Mutations in a nanobody directed at APEX1

A surface crowded with charges is awkward to bind, because each charged group that is covered gives up water and needs something in return. This site on APEX1, the DNA repair nuclease and redox regulator, mixes acidic and basic side chains with scattered nonpolar ones across helices and loops. All structures and binding changes here were computed predictions, not observations.

Target sequence: DAALRSFLARLDARKPVALCGDLNVAHGEIDLRHPRANRRSPGFTAEERQGFDELLDSGFLDSFRHLYPAVPYAYTFWTYLGGARARNVGWRLDYFVISRRLEGALCDSKIRSKVLGSDHCPITLYLAL

Starting nanobody: QVQLQESGGGLVQAGGSLRLSCTTSGFTSSIYPMSWFRQAPGEEREFVGAIYWNGDLTDYADSVKGRFTISRDNAKNTFYLQMNSLKTEDTAVYYCAKFRGGGLVRDSDDARYWGQGTQVTVSS

Co-folded model of the target and the binder:
């Protein structure tokens, strides 16, 4: 975490950064269906969430949550078991984390939840450069 | 480090108004919701209202809706709670709280940082 933050900060000092993919952590309680039951589960531990906090505090934005601060039930991952996807029992684990200075260029950040074929769905970032 | 400081509390008669302030310091540039909570003696902390970074998105407890308004002044790193039509039931210590993005703003257990509180007393 600290090494990643230092690396991203050095890159950001030169040019804006967009990091994408599975960060394997649901940041806020709104980012998974059952936050209280999963407080100690991998992907929602206090330590993982604090590491994400520190990343954002170092000069980056969670693009989706920045645009949709209070929208619940928006996930990128559902286990194959127990019909979780049909019941939308999921986790938001996939992010576009962008340099804060890209805020003005941020047009949208979408979760393509209807695209099937994996236990994760695609995400798409729209920037106006 | 993030710090929060409430001010503006005091004694007011029922029907009156007060404005509370919460000044923030540290890295505060934009992406965190802020909430006001209150705690009467012997009670749990109770959600009052929240404001998000886009400024127009707010949430209020039913007991204060229509009477209390939250606003922010980003140039001053300050959040405000305007309290109108105060009732004796509004008597409490009022706290501001900072959440992570995606935090459940109504749940005091999810707050990252707390202020020290400011006393509001509403007399009949």
């Amino acid at each position: 975490d600290a090494a990643l933050r230092s690396f991203l900060a050095r890159l950001d000092a030169r040019k804006p950064v967009a990091l994408c993919g599975d960060l394997n952590v649901a940041h806020g309680e709104i980012d998974l269906r059952h936050p209280r039951a999963n407080r100690r589960s991998p992907g929602f531990t206090a330590e993982e969430r604090q590491g994400f906090d520190e990343l954002l505090d170092s000069g980056f934005l969670d693009s989706f949550r920045h645009l949709y601060p209070a929208v619940p039930y928006a996930y990128t991952f559902w286990t194959y078991l127990g019909g979780a996807r049909a019941r939308n029992v999921g986790w938001r684990l996939d992010y576009f984390v962008i340099s804060r200075r890209l805020e003005g260029a941020l047009c949208d950040s979408k979760i393509r939840s209807k695209v099937l074929g994996s236990d994760h769905c695609p995400i798409t970032l729209y920037l106006a450069l | 480090q993030v710090q929060l400081q409430e001010s503006g509390g005091g004694l007011v008669q029922a029907g009156g108004s007060l404005r509370l302030s919460c000044t923030t310091s540290g890295f505060t540039s934009s992406i965190y919701p802020m909430s006001w909570f209150r705690q009467a003696p012997g009670e749990e902390r109770e959600f009052v209202g929240a404001i998000y970074w886009n400024g127009d998105l707010t949430d209020y407890a039913d007991s204060v809706k229509g009477r209390f308004t939250i606003s922010r002044d980003n140039a001053k790193n300050t959040f405000y709670l305007q309290m109108n039509s105060l009732k004796t039931e509004d008597t409490a210590v009022y706290y501001c709280a900072k959440f992570r993005g995606g935090g459940l703003v109504r749940d005091s257990d999810d707050a990252r940082y707390w202020g020290q509180g400011t006393q509001v007393t509403v007399s009949s």

Numbering is sequential along each chain, not by an antibody scheme. Each mutant was made from the current lead, the best design up to that point, and compared with it.

1. Y52N replaced a tyrosine in the binder's CDR2 loop that lay against the target's Pro69 and Ala70. The mutation was predicted to disfavor complex formation strongly. The mutant could not be placed reliably on the target, so its contacts were unknown. A small, polar amide was probably a poor substitute for a ring covering nonpolar residues.

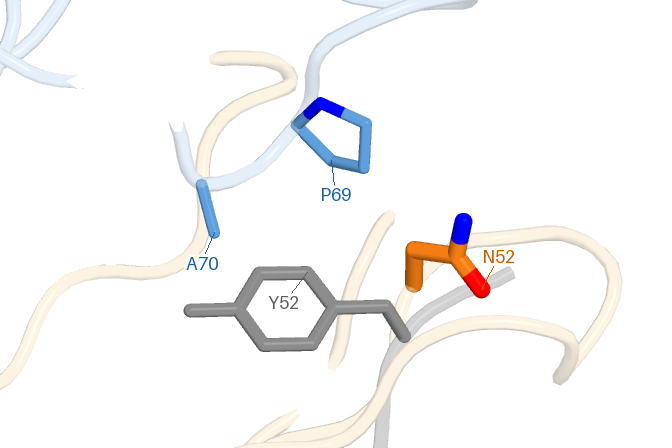
Y52N beside target Pro69 and Ala70, with the old side chain gray, the new one orange and target residues blue. Only one of the repeated predictions is pictured each time, with dashes for its possible hydrogen bonds; only those that persist from model to model count as bonds in the text.

2. R100G removed a CDR3 arginine that formed a salt bridge with target Asp53 and rested against His27 and the like-charged Arg49. The mutant was expected to grip far more loosely than the current lead. No dependable bound structure emerged, which suggested that the bridge and packing outweighed any repulsion from Arg49.

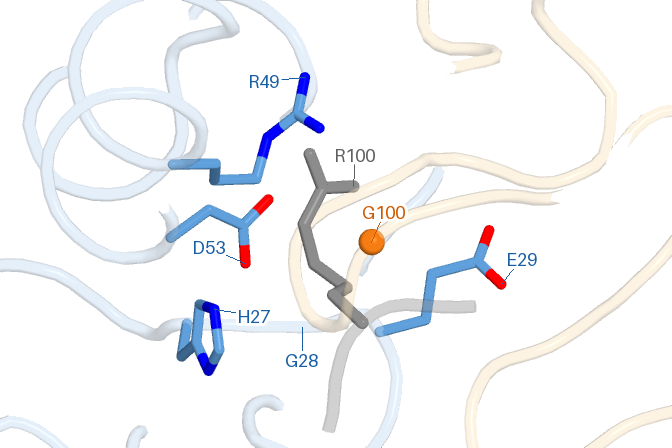
R100G with target His27, Gly28, Glu29, Arg49 and Asp53.

3. L57R put arginine in place of a CDR2 leucine that only grazed target Pro69 and Ala70. The predicted change in binding was a large decrease. The binding geometry became uncertain, and the leucine's faint contacts did little to explain why. Perhaps a long, charged side chain was unwelcome beside this nonpolar patch.

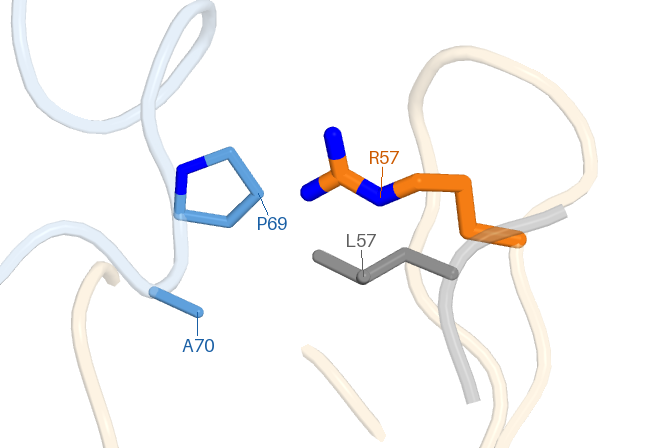
L57R near target Pro69 and Ala70.

4. I31L exchanged a CDR1 isoleucine, which leaned on target Leu61, for its isomer. This reduced modelled binding and left no trustworthy picture of the complex. Since the two side chains match in size and are similarly hydrophobic, the shifted branch point was the likely cause.

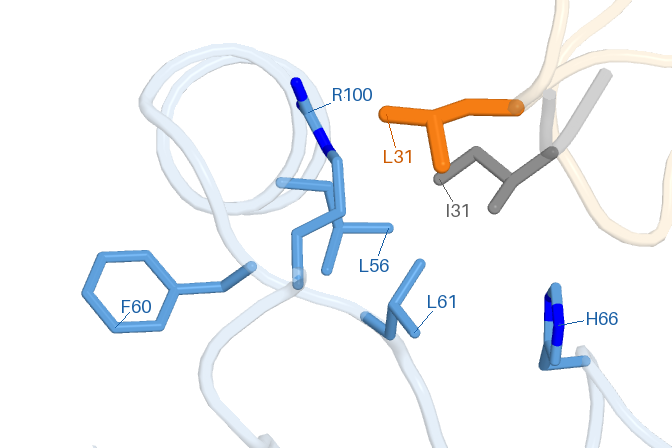
I31L among target Leu56, Phe60, Leu61, His66 and Arg100.

5. G101P changed a CDR3 glycine that brushed target His27, Gly28 and Arg65. The mutation was predicted to favor complex formation, and the mutant replaced the starting design as the current lead. Pro101 packed against His27, while a hydrogen bond to the target's Arg100 passed from binder Ser29 to Thr28. Proline adds nonpolar surface and restricts the backbone, and either property could have helped.

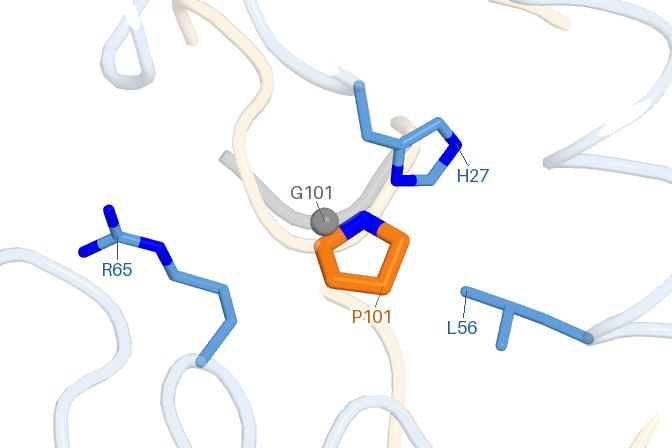
G101P with target His27, Leu56 and Arg65.

6. Y52V substituted valine for the binder tyrosine covering target Pro69 and Ala70. The computed grip was far looser than the current lead's, and no bound arrangement could be trusted. Taken with Y52N, this implied that nonpolar character alone was insufficient and that the ring's reach and breadth mattered.

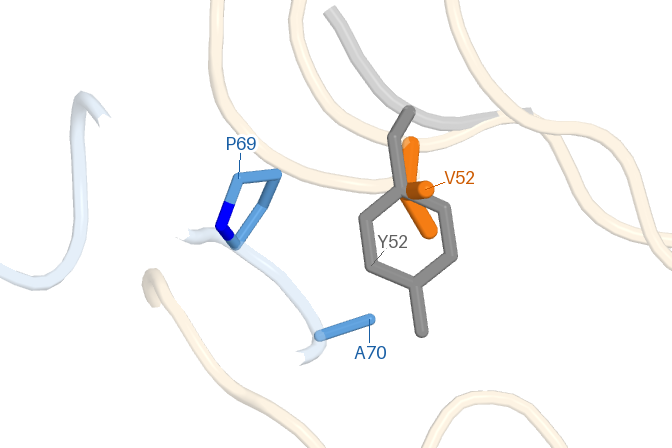
Y52V laid onto the earlier design's pose, beside target Pro69 and Ala70.

7. P33A altered a CDR1 proline that had no lasting contact with the target. The prediction was a decrease in binding. Ala33 made no steady contact either, but binder Thr28 lost its hydrogen bond to target Arg100, and binder Ile31 came away from target Leu61. The proline may have acted indirectly, holding CDR1 in shape for its neighbors.

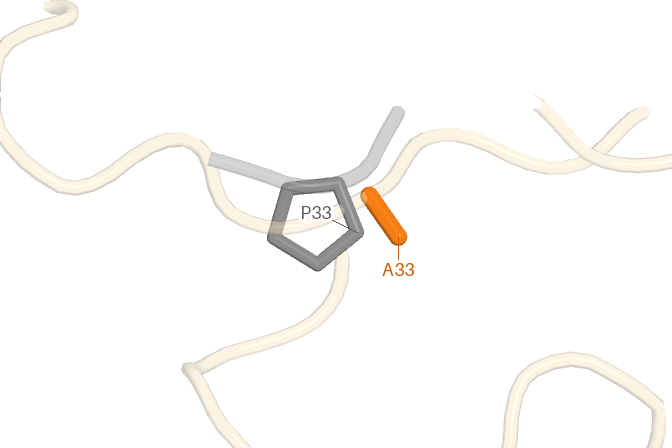
P33A, with no target residue close enough to be drawn.

8. R112H replaced a CDR3 arginine that lay against target Asp53 and paired with its charge. Predicted binding was essentially unaltered, and the mutation was not kept. His112 scarcely reached Asp53, but new contacts elsewhere may have compensated. Binder Asp109 formed a salt bridge with target Arg36, binder Trp53 gained a hydrogen bond to target His66, and binder Arg100 settled against Asp53.

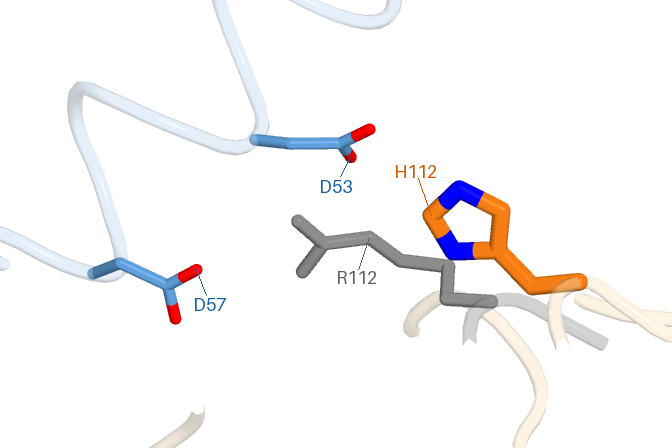
R112H with target Asp53 and Asp57.

9. I31Y introduced tyrosine where the binder's isoleucine now touched target Leu61, His66 and Arg100. The mutation was computed to favor complex formation and joined G101P in the current lead. Tyr31 kept that packing and added a hydrogen bond to target Glu103, although binder Thr28 lost its bond to target Arg100. Tyrosine probably suited this mixed surface because it offered, unlike leucine, a polar tip as well as a nonpolar body.

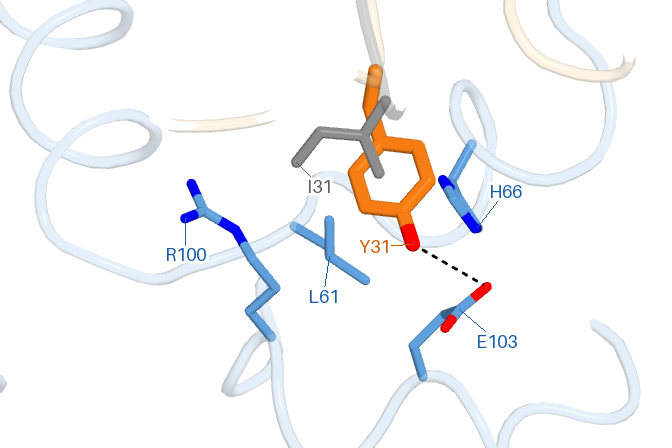
I31Y among target Leu61, His66, Arg100 and Glu103.

10. G103Q added a side chain to a CDR3 glycine that lightly touched target Glu29. The mutant was expected to hold the target much more loosely than the current lead. Gln103 made a hydrogen bond to target Arg49, but binder Tyr52 lost its packing against target Ala70, as did binder Leu104 against target Ile30. Making room for glutamine seemingly shifted the binder, at a cost the new bond could not repay.

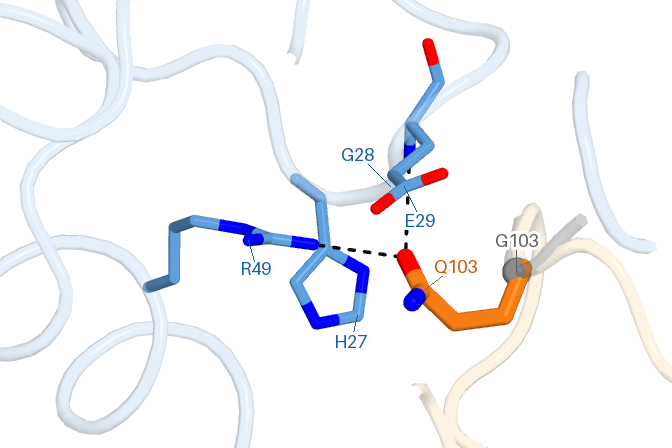
G103Q with target His27, Gly28, Glu29 and Arg49.

11. D110F replaced a CDR3 aspartate that formed a salt bridge with target Arg39 while pressing against the similarly negative Glu29. The predicted change was an increase in binding, and the mutation was carried forward. Phe110 lay against target Glu29, Arg36 and Arg39, and binder Leu104 gained a backbone hydrogen bond to Glu29. Relief of repulsion, together with ring packing against these long side chains, plausibly outweighed the lost bridge.

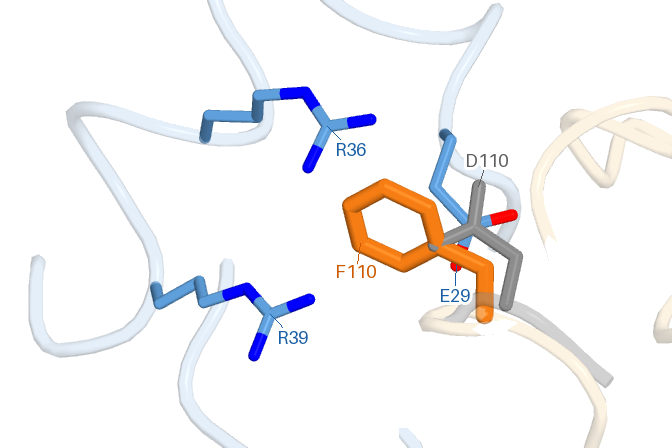
D110F among target Glu29, Arg36 and Arg39.

12. R100H put histidine in place of the binder arginine that packed against target His27, Arg49 and Asp53 and formed a salt bridge with the last. This sharply reduced modelled binding. His100 still touched Arg49 and hydrogen-bonded to Asp53, and binder Asp109 gained a backbone hydrogen bond to target Arg39. A shorter, mostly neutral side chain apparently could not stand in for the charge pair.

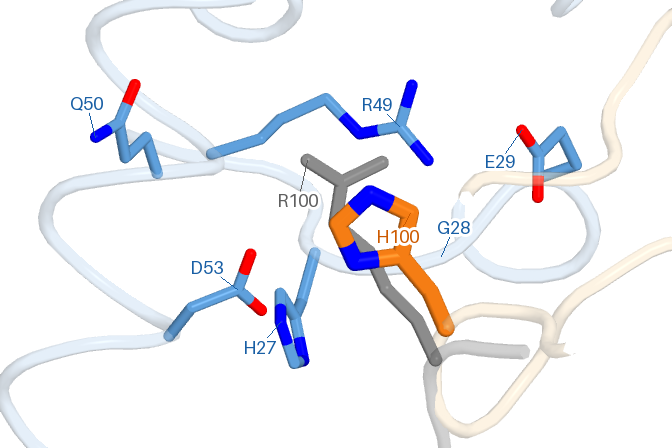
R100H with target His27, Glu29, Arg49, Gln50 and Asp53.

13. R100Y set tyrosine at the same binder position, where arginine met target His27, Arg49 and Asp53. The mutation was predicted to disfavor complex formation heavily. Tyr100 packed against the same residues but could form no salt bridge. Binder Leu104 also lost its backbone bond to target Glu29, while binder Trp53 gained contact with target Arg65. With local packing preserved, the missing charge was the likeliest explanation.

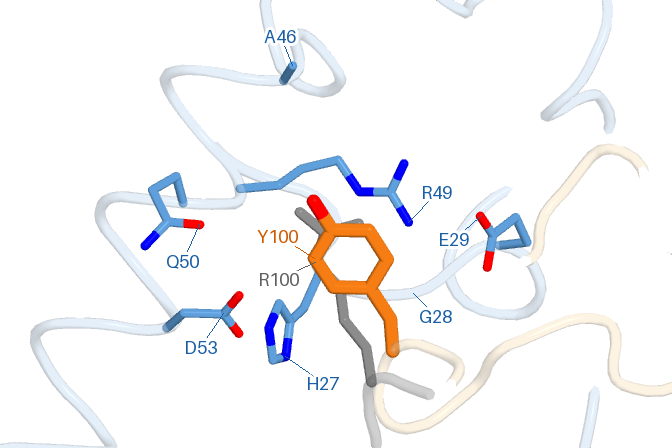
R100Y with target His27, Glu29, Ala46, Arg49 and Asp53.

14. R100N exchanged that arginine, the partner of target Asp53, for a short, neutral amide. The expected grip was far weaker than the current lead's, and the mutant had no reliable placement. Like the other substitutions here, it pointed to a need for positive charge on a long side chain.

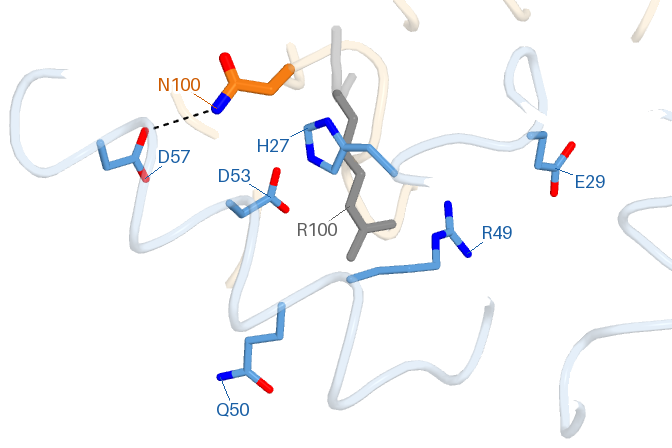
R100N with target His27, Glu29, Arg49, Asp53 and Asp57.

15. G102E changed a CDR3 glycine whose backbone hydrogen-bonded to the backbone of target Glu29 and Ile30. The computed result was a large drop in binding, with no well-defined complex. Such a close approach of main chains probably left little room for a side chain, particularly an acidic one near Glu29.

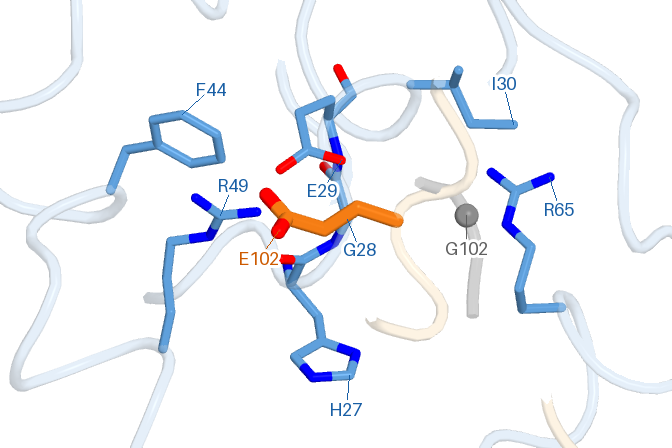
G102E laid onto the earlier design's pose, near target His27, Gly28, Glu29 and Ile30.

16. W53G removed a CDR2 tryptophan that rested on target His66 and Pro69 and hydrogen-bonded to the His66 backbone. Predicted binding stayed about the same, and the current lead was retained. Gly53 made no persistent contact and binder Leu57 left Pro69, while binder Arg112 gained a hydrogen bond to target Gln50. These contacts did not readily explain why losing so large a ring cost so little.

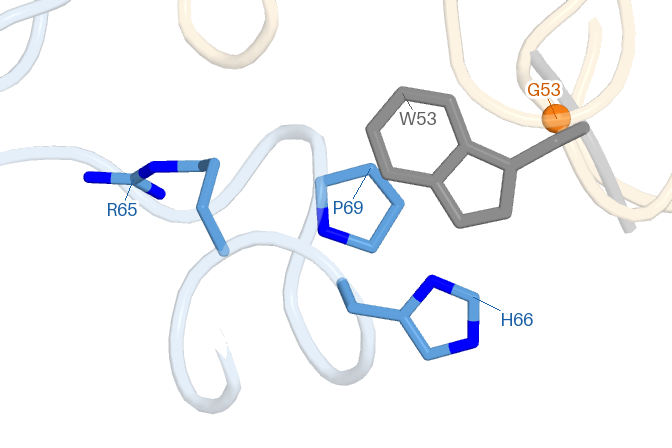
W53G beside target Arg65, His66 and Pro69.

The best design of the series combined I31Y, G101P and D110F. It was predicted to bind far better than the starting nanobody, with a confidently modelled interface.

Final nanobody: QVQLQESGGGLVQAGGSLRLSCTTSGFTSSYYPMSWFRQAPGEEREFVGAIYWNGDLTDYADSVKGRFTISRDNAKNTFYLQMNSLKTEDTAVYYCAKFRPGGLVRDSDFARYWGQGTQVTVSS

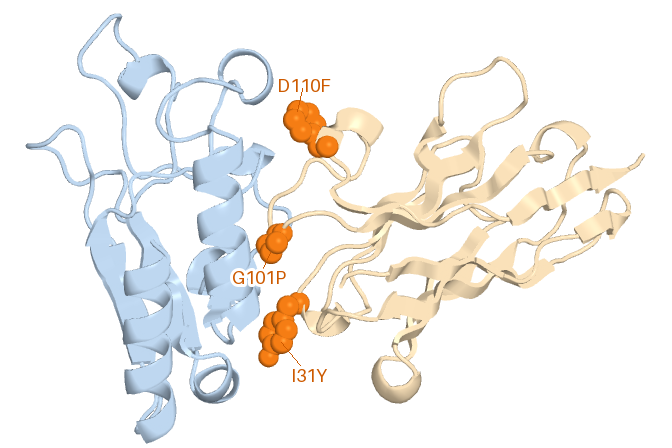
The whole final complex, with the target pale blue, the binder pale orange and the side chains that differ from the start as orange spheres.

In the binder's CDR3, the predictions favored a long, positive arginine at 100 to pair with target Asp53, proline at 101 against target His27, and glycines at 102 and 103, where the loop ran close to target Glu29 and Ile30. They preferred an aromatic ring to an acid at 110, among target Glu29, Arg36 and Arg39. In the other loops they favored tyrosine at 31 to reach target Glu103, proline at 33, and a broad ring at 52 over target Pro69 and Ala70. Binder positions 53 and 112 each tolerated the one substitution tried. The predictions argued against neutralizing binder position 100, shrinking 52, placing leucine at 31 or arginine at 57, and adding long side chains at 102 or 103.